User: The target is an LPS-assembly lipoprotein from Alphaproteobacteria, possibly a single domain of it. The site is a stretch of strands with a neighbouring helix.

Target sequence: MWLFDRRTLLILTAAALTGCGFAPAYGPSGPAAQLLDGVTVDAPKTRDEQLLVQELETRLGRTDQGRFELGYVLSFAEKRMAVTADNITTRFNLVGTVEYALRNPDDGTVLTKGSVSSFTGYSTTSSTVATLASERDARRRLATILADQIVTRLIAASPGLPE

Starting minibinder, 91 residues: SEAEVRELRRMMRETSKRIGLDKDLAAIRKALDDDDYDAQQAAFDRFVISYSALHDAEDEASGGGPPSHEQLANFELFMAFGNALRGYIAQ

Predicted starting complex, target first:
Amino acid sequence: MWLFDRRTLLILTAAALTGCGFAPAYGPSGPAAQLLDGVTVDAPKTRDEQLLVQELETRLGRTDQGRFELGYVLSFAEKRMAVTADNITTRFNLVGTVEYALRNPDDGTVLTKGSVSSFTGYSTTSSTVATLASERDARRRLATILADQIVTRLIAASPGLPE
Amino acid sequence: SEAEVRELRRMMRETSKRIGLDKDLAAIRKALDDDDYDAQQAAFDRFVISYSALHDAEDEASGGGPPSHEQLANFELFMAFGNALRGYIAQ
């Protein structure tokens, strides 16, 4: 587990994301501090978006009245990577992309935007229950990876955000 | 570390030889040479999308047929390099 039970989003995330245990620019008084409990994430419309939003809110905190709004366009695509002689696919590459924008809620002005992409591979079995579990686990893992990437991008962009 | 970068460069050479994607690999190499975290992350994202597009083109060319043994082996290389690079960037 890369986080402690009593996670504070910005301090622990910033330290973990830097990988050096050094966080003077991302500490409680740094420009990234305004992201903690300051971002309202757009409501999800799909199950995959629910996974992404859950991970984003874990890291940023949840608020309905944030100084910022975070929108996204999420796309997951599954690619067949191995097929049996009976034409049953047993290996998949799950590829995900999120195009995100952090906006001023008052006028909709885009303050920063970007795109993040990643992948995770998974295998299926002959059991329908086990196959659904593997697919769901892969989608959750990918949503976690993408959320981490988005938060890292927002933290990196935070010095340029209005105070 | 220096050892991790050497291993990443080895995997990039193998990726170029077997898979291609030389523009994306050049961007990754430059980002590593520059020790530029933001560029490394951006180049990784593009590489993932480029490989997905390459796979789509191969799938279309085959008429949606099963992936070849070569394509599966290349997927294993893509996963190994992609996981290693993602892990390097995350530290």
């Amino acid at each position: 587990m890369w986080l402690f039970d009593r996670r504070t989003l910005l301090i622990l995330t910033a330290a973990a994301l830097t990988g050096c245990g050094f966080a003077p620019a991302y500490g409680p008084s740094g420009p990234a501090a305004q992201l903690l409990d300051g971002v309202t994430v757009d409501a999800p419309k799909t199950r995959d978006e629910q996974l992404l939003v859950q991970e984003l809110e874990t890291r940023l905190g949840r608020t309905d009245q944030g100084r910022f709004e975070l929108g996204y366009v999420l796309s997951f695509a599954e690619k067949r990577m191995a097929v049996t002689a009976d034409n049953i696919t047993t290996r998949f590459n799950l590829v995900g992309t999120v195009e995100y924008a952090l906006r001023n809620p008052d006028d909709g002005t885009v303050l920063t935007k970007g795109s993040v992409s990643s992948f995770t591979g998974y295998s299926t079995t002959s059991s329908t229950v086990a196959t659904l579990a593997s697919e769901r686990d892969a989608r959750r893992r990918l949503a976690t990876i993408l959320a981490d990437q988005i938060v890292t991008r927002l933290i990196a962009a935070s010095p340029g955000l209005p105070e | 570390s220096e050892a991790e970068v050497r291993e990443l460069r080895r995997m990039m050479r193998e990726t170029s030889k077997r898979i291609g994607l030389d523009k994306d690999l050049a961007a990754i190499r430059k980002a590593l040479d520059d020790d530029d975290y933001d560029a490394q992350q951006a180049a990784f994202d593009r590489f993932v999308i480029s490989y997905s597009a390459l796979h789509d083109a191969e799938d279309e060319a085959s008429g949606g047929g099963p992936p070849s043994h070569e394509q599966l082996a290349n997927f294993e290389l893509f996963m190994a390099f992609g996981n290693a690079l993602r892990g390097y960037i995350a530290q």

How are the designs judged?

Reply: Each adds mutations to the running best and is compared with it. All structures and outcomes are computed predictions, untested by experiment.

User: Binder Glu76 forms a salt bridge with target Arg91, while binder Arg86 hydrogen-bonds to target Ser118 and the Phe119 backbone and touches Ile145. Would you expect Glu76Trp with Arg86Met to destabilise the complex?

Reply: Yes, it is likely much less stable. No reliable pose emerges. Losing polar contacts may be why, though neither mutation can be blamed alone.

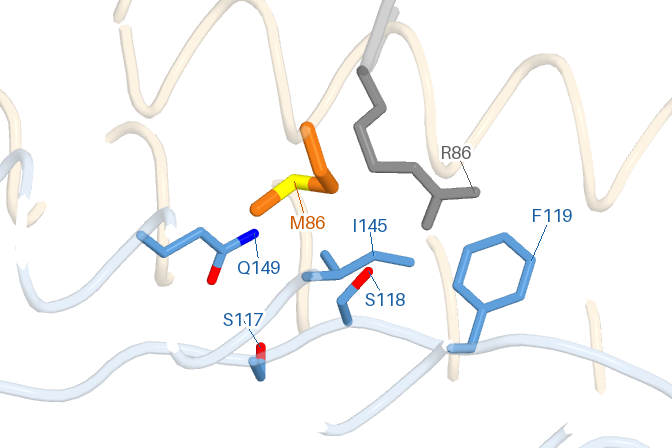
Arg86Met, with the old side chain gray, the new one orange, and target residues including Ser118, Phe119 and Ile145 blue. Only one of the repeated predictions is pictured each time, with dashes for its possible hydrogen bonds; the discussion ignores those that don't recur across predictions.

User: Val48, on binder helix 3, rests against target Ser118 and Phe119. Would Val48Met be a step backward?

Reply: Yes, predicted binding worsens sharply. The binder's placement becomes uncertain, perhaps because methionine is too long to fit against the strand.

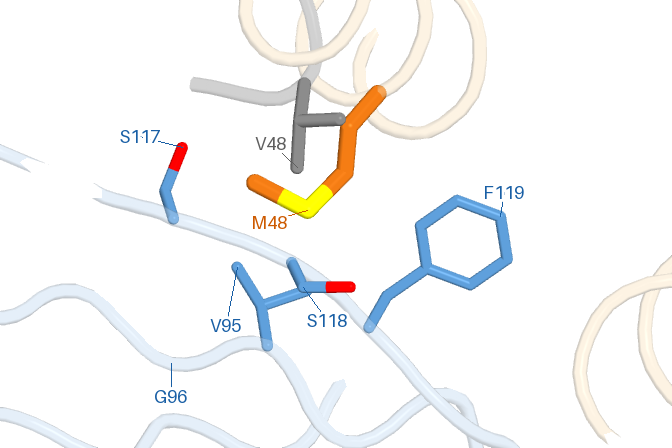
Val48Met beside target Val95, Ser118 and Phe119.

User: Binder Tyr37 touches target Thr152, and binder Ile49 touches target Ser117. Tyr37Lys with Ile49Gln: keep or toss?

Reply: Toss; predicted binding worsens. There is no dependable pose to inspect, but two flexible polar replacements may pack less well.

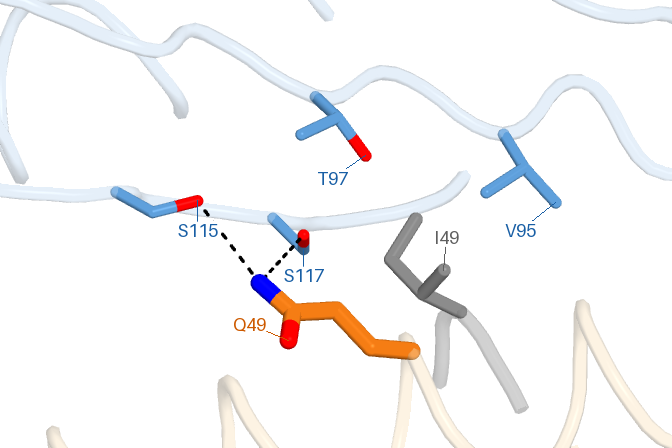
Ile49Gln beside target Val95, Thr97 and Ser117.

User: His55, on binder helix 3, lies against target Lys79 and Met81. Is His55Ser better, worse or a tie?

Reply: Far worse, as modelled. The binder finds no convincing position, and serine may be too short to reach those neighbours properly.

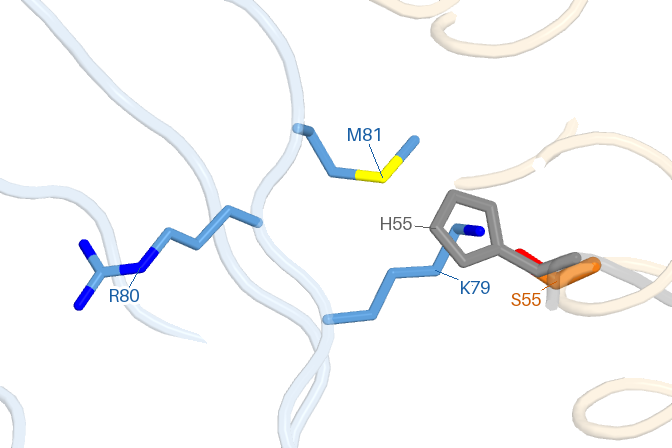
His55Ser beside target Lys79, Arg80 and Met81.

User: Asp45, on binder helix 3, touches target Val116 and Ser117, hydrogen-bonds to the latter's backbone and pairs with target Arg153. Does Asp45Asn hold on as well?

Reply: Yes, and it is predicted to hold better, becoming the running best. Asn45 keeps the packing, loses the salt bridge and hydrogen-bonds to the backbone of target Ser115 instead. Its amide can donate a hydrogen bond, which probably suits exposed strand backbone better than a carboxylate does.

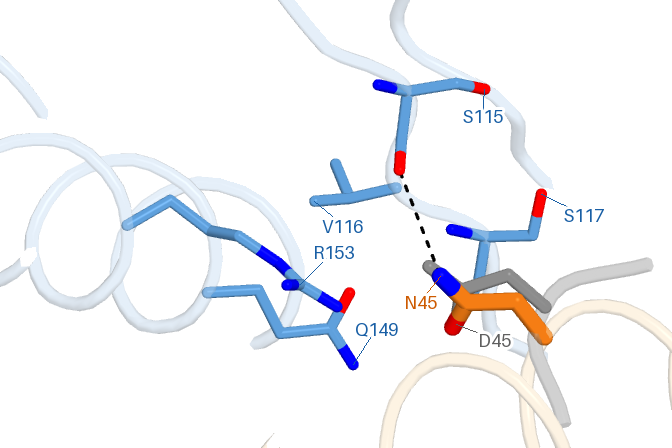
Asp45Asn beside target Ser115, Val116, Ser117 and Arg153.

User: Binder Ile49 sits against target Ser117. What happens to affinity with Ile49Phe?

Reply: Predicted affinity falls steeply. The new contacts are uncertain, but a rigid ring may be too bulky here.

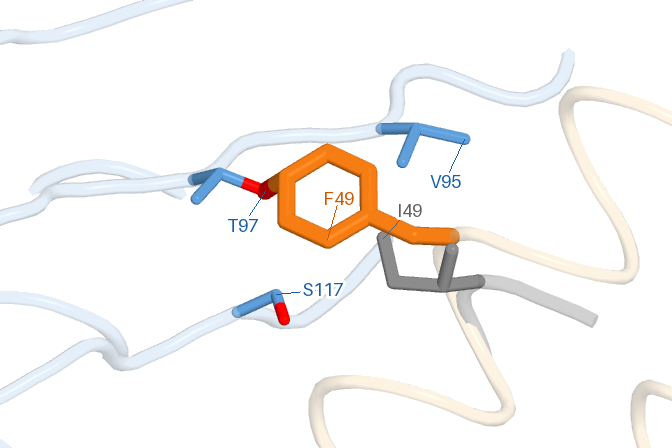
Ile49Phe beside target Val95, Thr97 and Ser117.

User: Binder Phe44 covers target Ser118 and Phe119, and binder Asn45 bonds to target Ser115. Would you expect Phe44Glu with Asn45Leu to destabilise the complex?

Reply: Yes, severe destabilisation is predicted, with no trustworthy pose. The pair removes both an aromatic ring and a hydrogen-bonding amide, and either loss could matter.

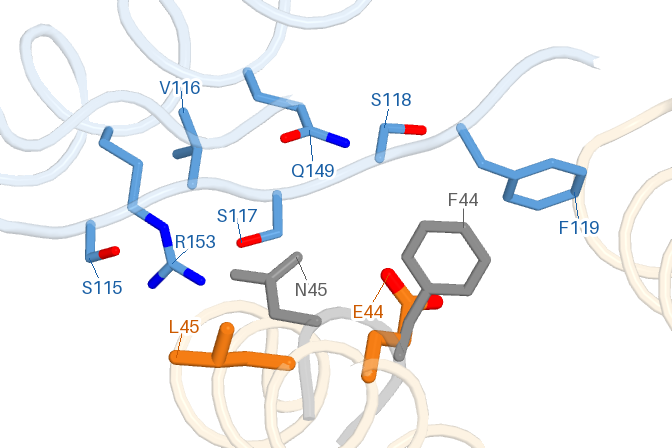
Phe44Glu and Asn45Leu, laid onto the earlier design's pose, beside target Ser115 through Phe119.

User: Arg86, on binder helix 4, hydrogen-bonds to target Ser118 and Phe119 and leans on Phe119 and Ile145. Would Arg86Val be a step backward?

Reply: Yes, a large one for predicted binding. The pose is unresolved. Valine's short side chain cannot make those hydrogen bonds, which probably explains the drop.

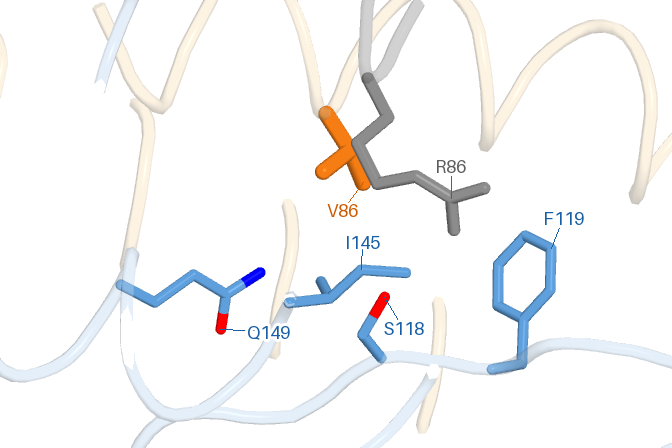
Arg86Val beside target Ser118, Phe119 and Ile145.

User: Glu76, also on binder helix 4, pairs with target Arg91. Glu76Asp: keep or toss?

Reply: Keep; predicted binding improves, and it joins Asp45Asn in the running best. Asp76 retains the salt bridge, while binder Gly64 loses a backbone hydrogen bond to target Arg80. These contacts don't explain the gain.

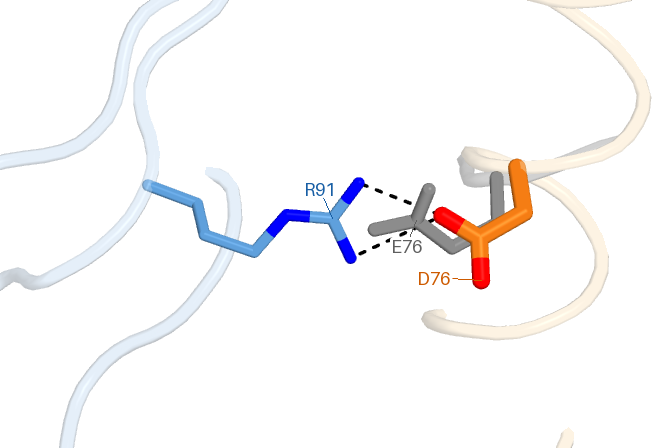
Glu76Asp beside target Arg91.

User: On binder helix 3, Tyr37 touches target Thr152, and Ala42 only grazes target Arg153. How would you tag Tyr37Lys with Ala42Asp: better, worse or tie?

Reply: Far better in the prediction, so both enter the running best. Lys37 makes no lasting target contact, while Asp42 forms a salt bridge with Arg153 on the target's helix. That pairing plausibly helps, but neither mutation is tested alone.

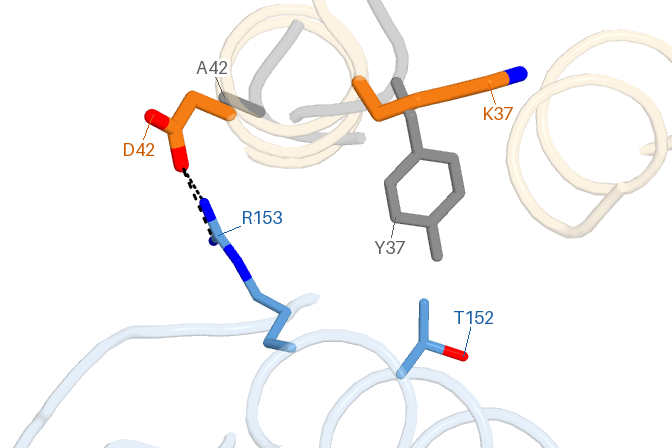
Tyr37Lys and Ala42Asp beside target Thr152 and Arg153.

User: Binder His55 now hydrogen-bonds to the backbone of target Arg80 and touches Met81, while binder Arg86 still bonds to target Ser118 and Phe119. Does His55Ser with Arg86Gln hold on as well?

Reply: No, it is expected to hold far less well. No clear pose forms, possibly because both shorter side chains fall short of their backbone partners.

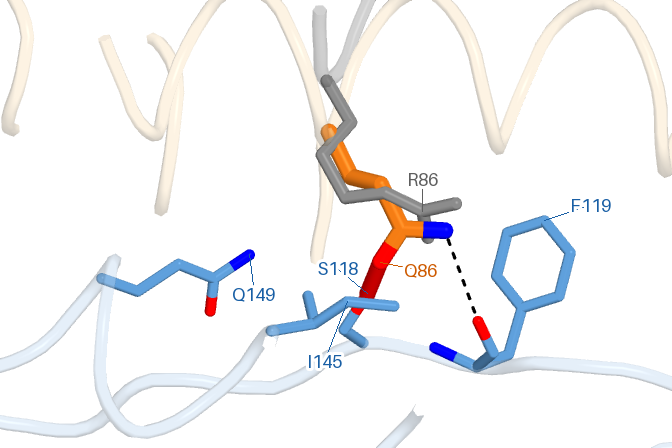
Arg86Gln beside target Ser118, Phe119 and Ile145.

User: What happens to affinity with His55Ser alone, given that histidine's contacts with target Arg80 and Met81?

Reply: Computed affinity falls sharply. Ser55 merely brushes target Lys79 and Met81, the backbone hydrogen bond disappears, and binder Tyr51 also loses contact with Met81. Histidine seems to support this whole patch.

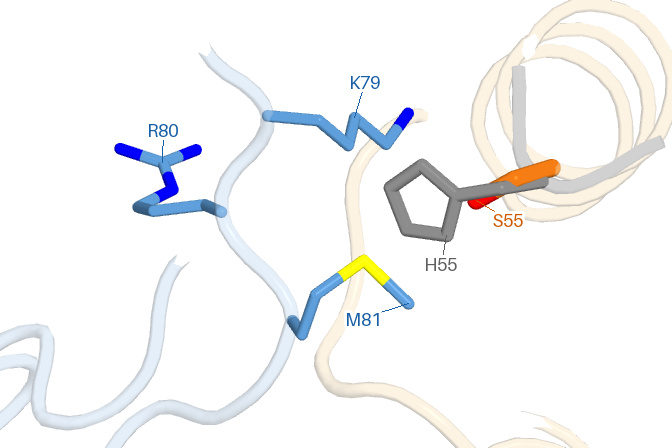
His55Ser beside target Lys79, Arg80 and Met81.

User: Binder Asp38 pairs with target Arg153, and Gly82, on binder helix 4, scarcely reaches target Phe119. Would you expect Asp38Gly with Gly82Phe to destabilise the complex?

Reply: Yes, it is likely greatly destabilised. The binder cannot be placed reliably. A lost salt bridge, a loosened helix or crowding against Phe119 could each contribute.

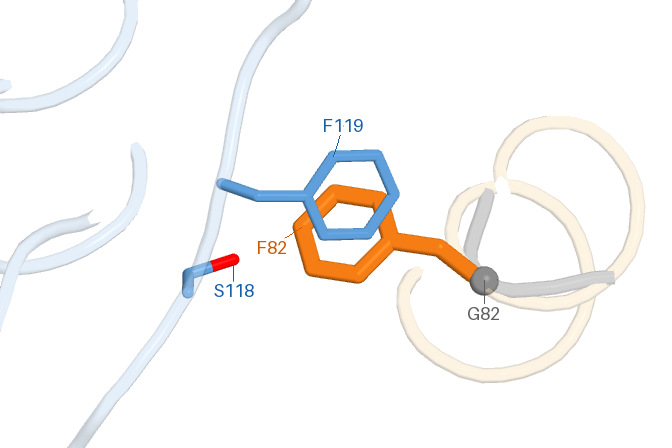
Gly82Phe, laid onto the earlier design's pose, beside target Ser118 and Phe119.

User: Phe44, on binder helix 3, lies over target Ser118 and Phe119. Would Phe44Leu be a step backward?

Reply: Yes, modelled binding is far worse. Leu44 has no stable target contact, although binder Arg86 gains packing against Phe119. Being hydrophobic is apparently not enough without the ring's reach and flat face.

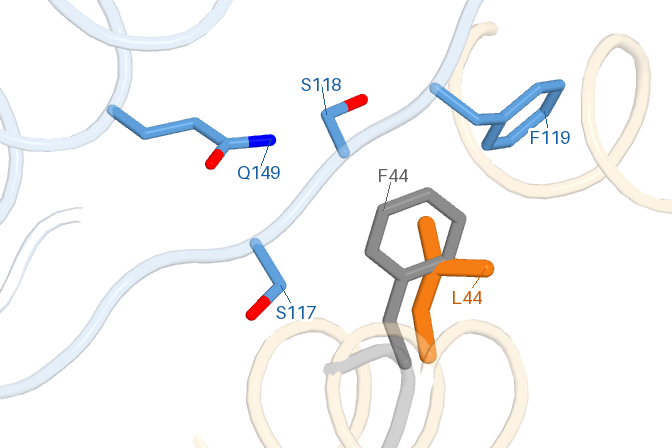
Phe44Leu beside target Ser118, Phe119 and Gln149.

User: Asp56, on binder helix 3, forms a salt bridge with target Lys79. Asp56Thr: keep or toss?

Reply: Toss; predicted binding worsens. Thr56 hydrogen-bonds to Lys79, but a neutral hydroxyl probably attracts lysine less than a carboxylate does.

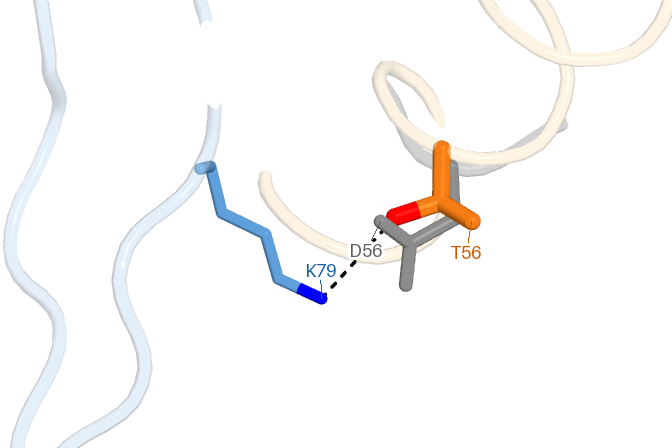
Asp56Thr beside target Lys79.

User: Which design is best overall?

Reply: The one carrying Tyr37Lys, Ala42Asp, Asp45Asn and Glu76Asp, which is predicted to bind far better than the start, with a confidently modelled interface.

Its sequence: SEAEVRELRRMMRETSKRIGLDKDLAAIRKALDDDDKDAQQDAFNRFVISYSALHDAEDEASGGGPPSHEQLANFDLFMAFGNALRGYIAQ

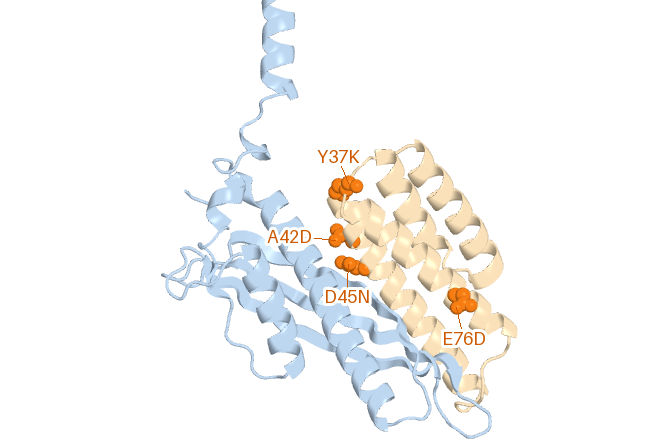
The final complex, with the target pale blue, the binder pale orange and side chains that differ from the start as orange spheres.

User: What does this target want from a binder?

Reply: The predictions favor hydrophobic packing around target Phe119, supplied by binder Phe44, Val48, Phe78 and Met79, with an aromatic ring at 44 and compact branched side chains at 48 and nearby 49. Binder Tyr51, His55 and Phe75 cover a second patch at target Met81.

They also favor side chains that hydrogen-bond to the target's strand backbone: asparagine at binder position 45, histidine at 55 and arginine at 86. Around these, binder acids meet the target's positive charges, with Asp38 and Asp42 at Arg153, Asp56 at Lys79, and Asp76 at Arg91.

They disfavor longer or bulkier side chains at binder positions 48 and 49, smaller ones at 44, 55 and 86, and losing the charge at 56.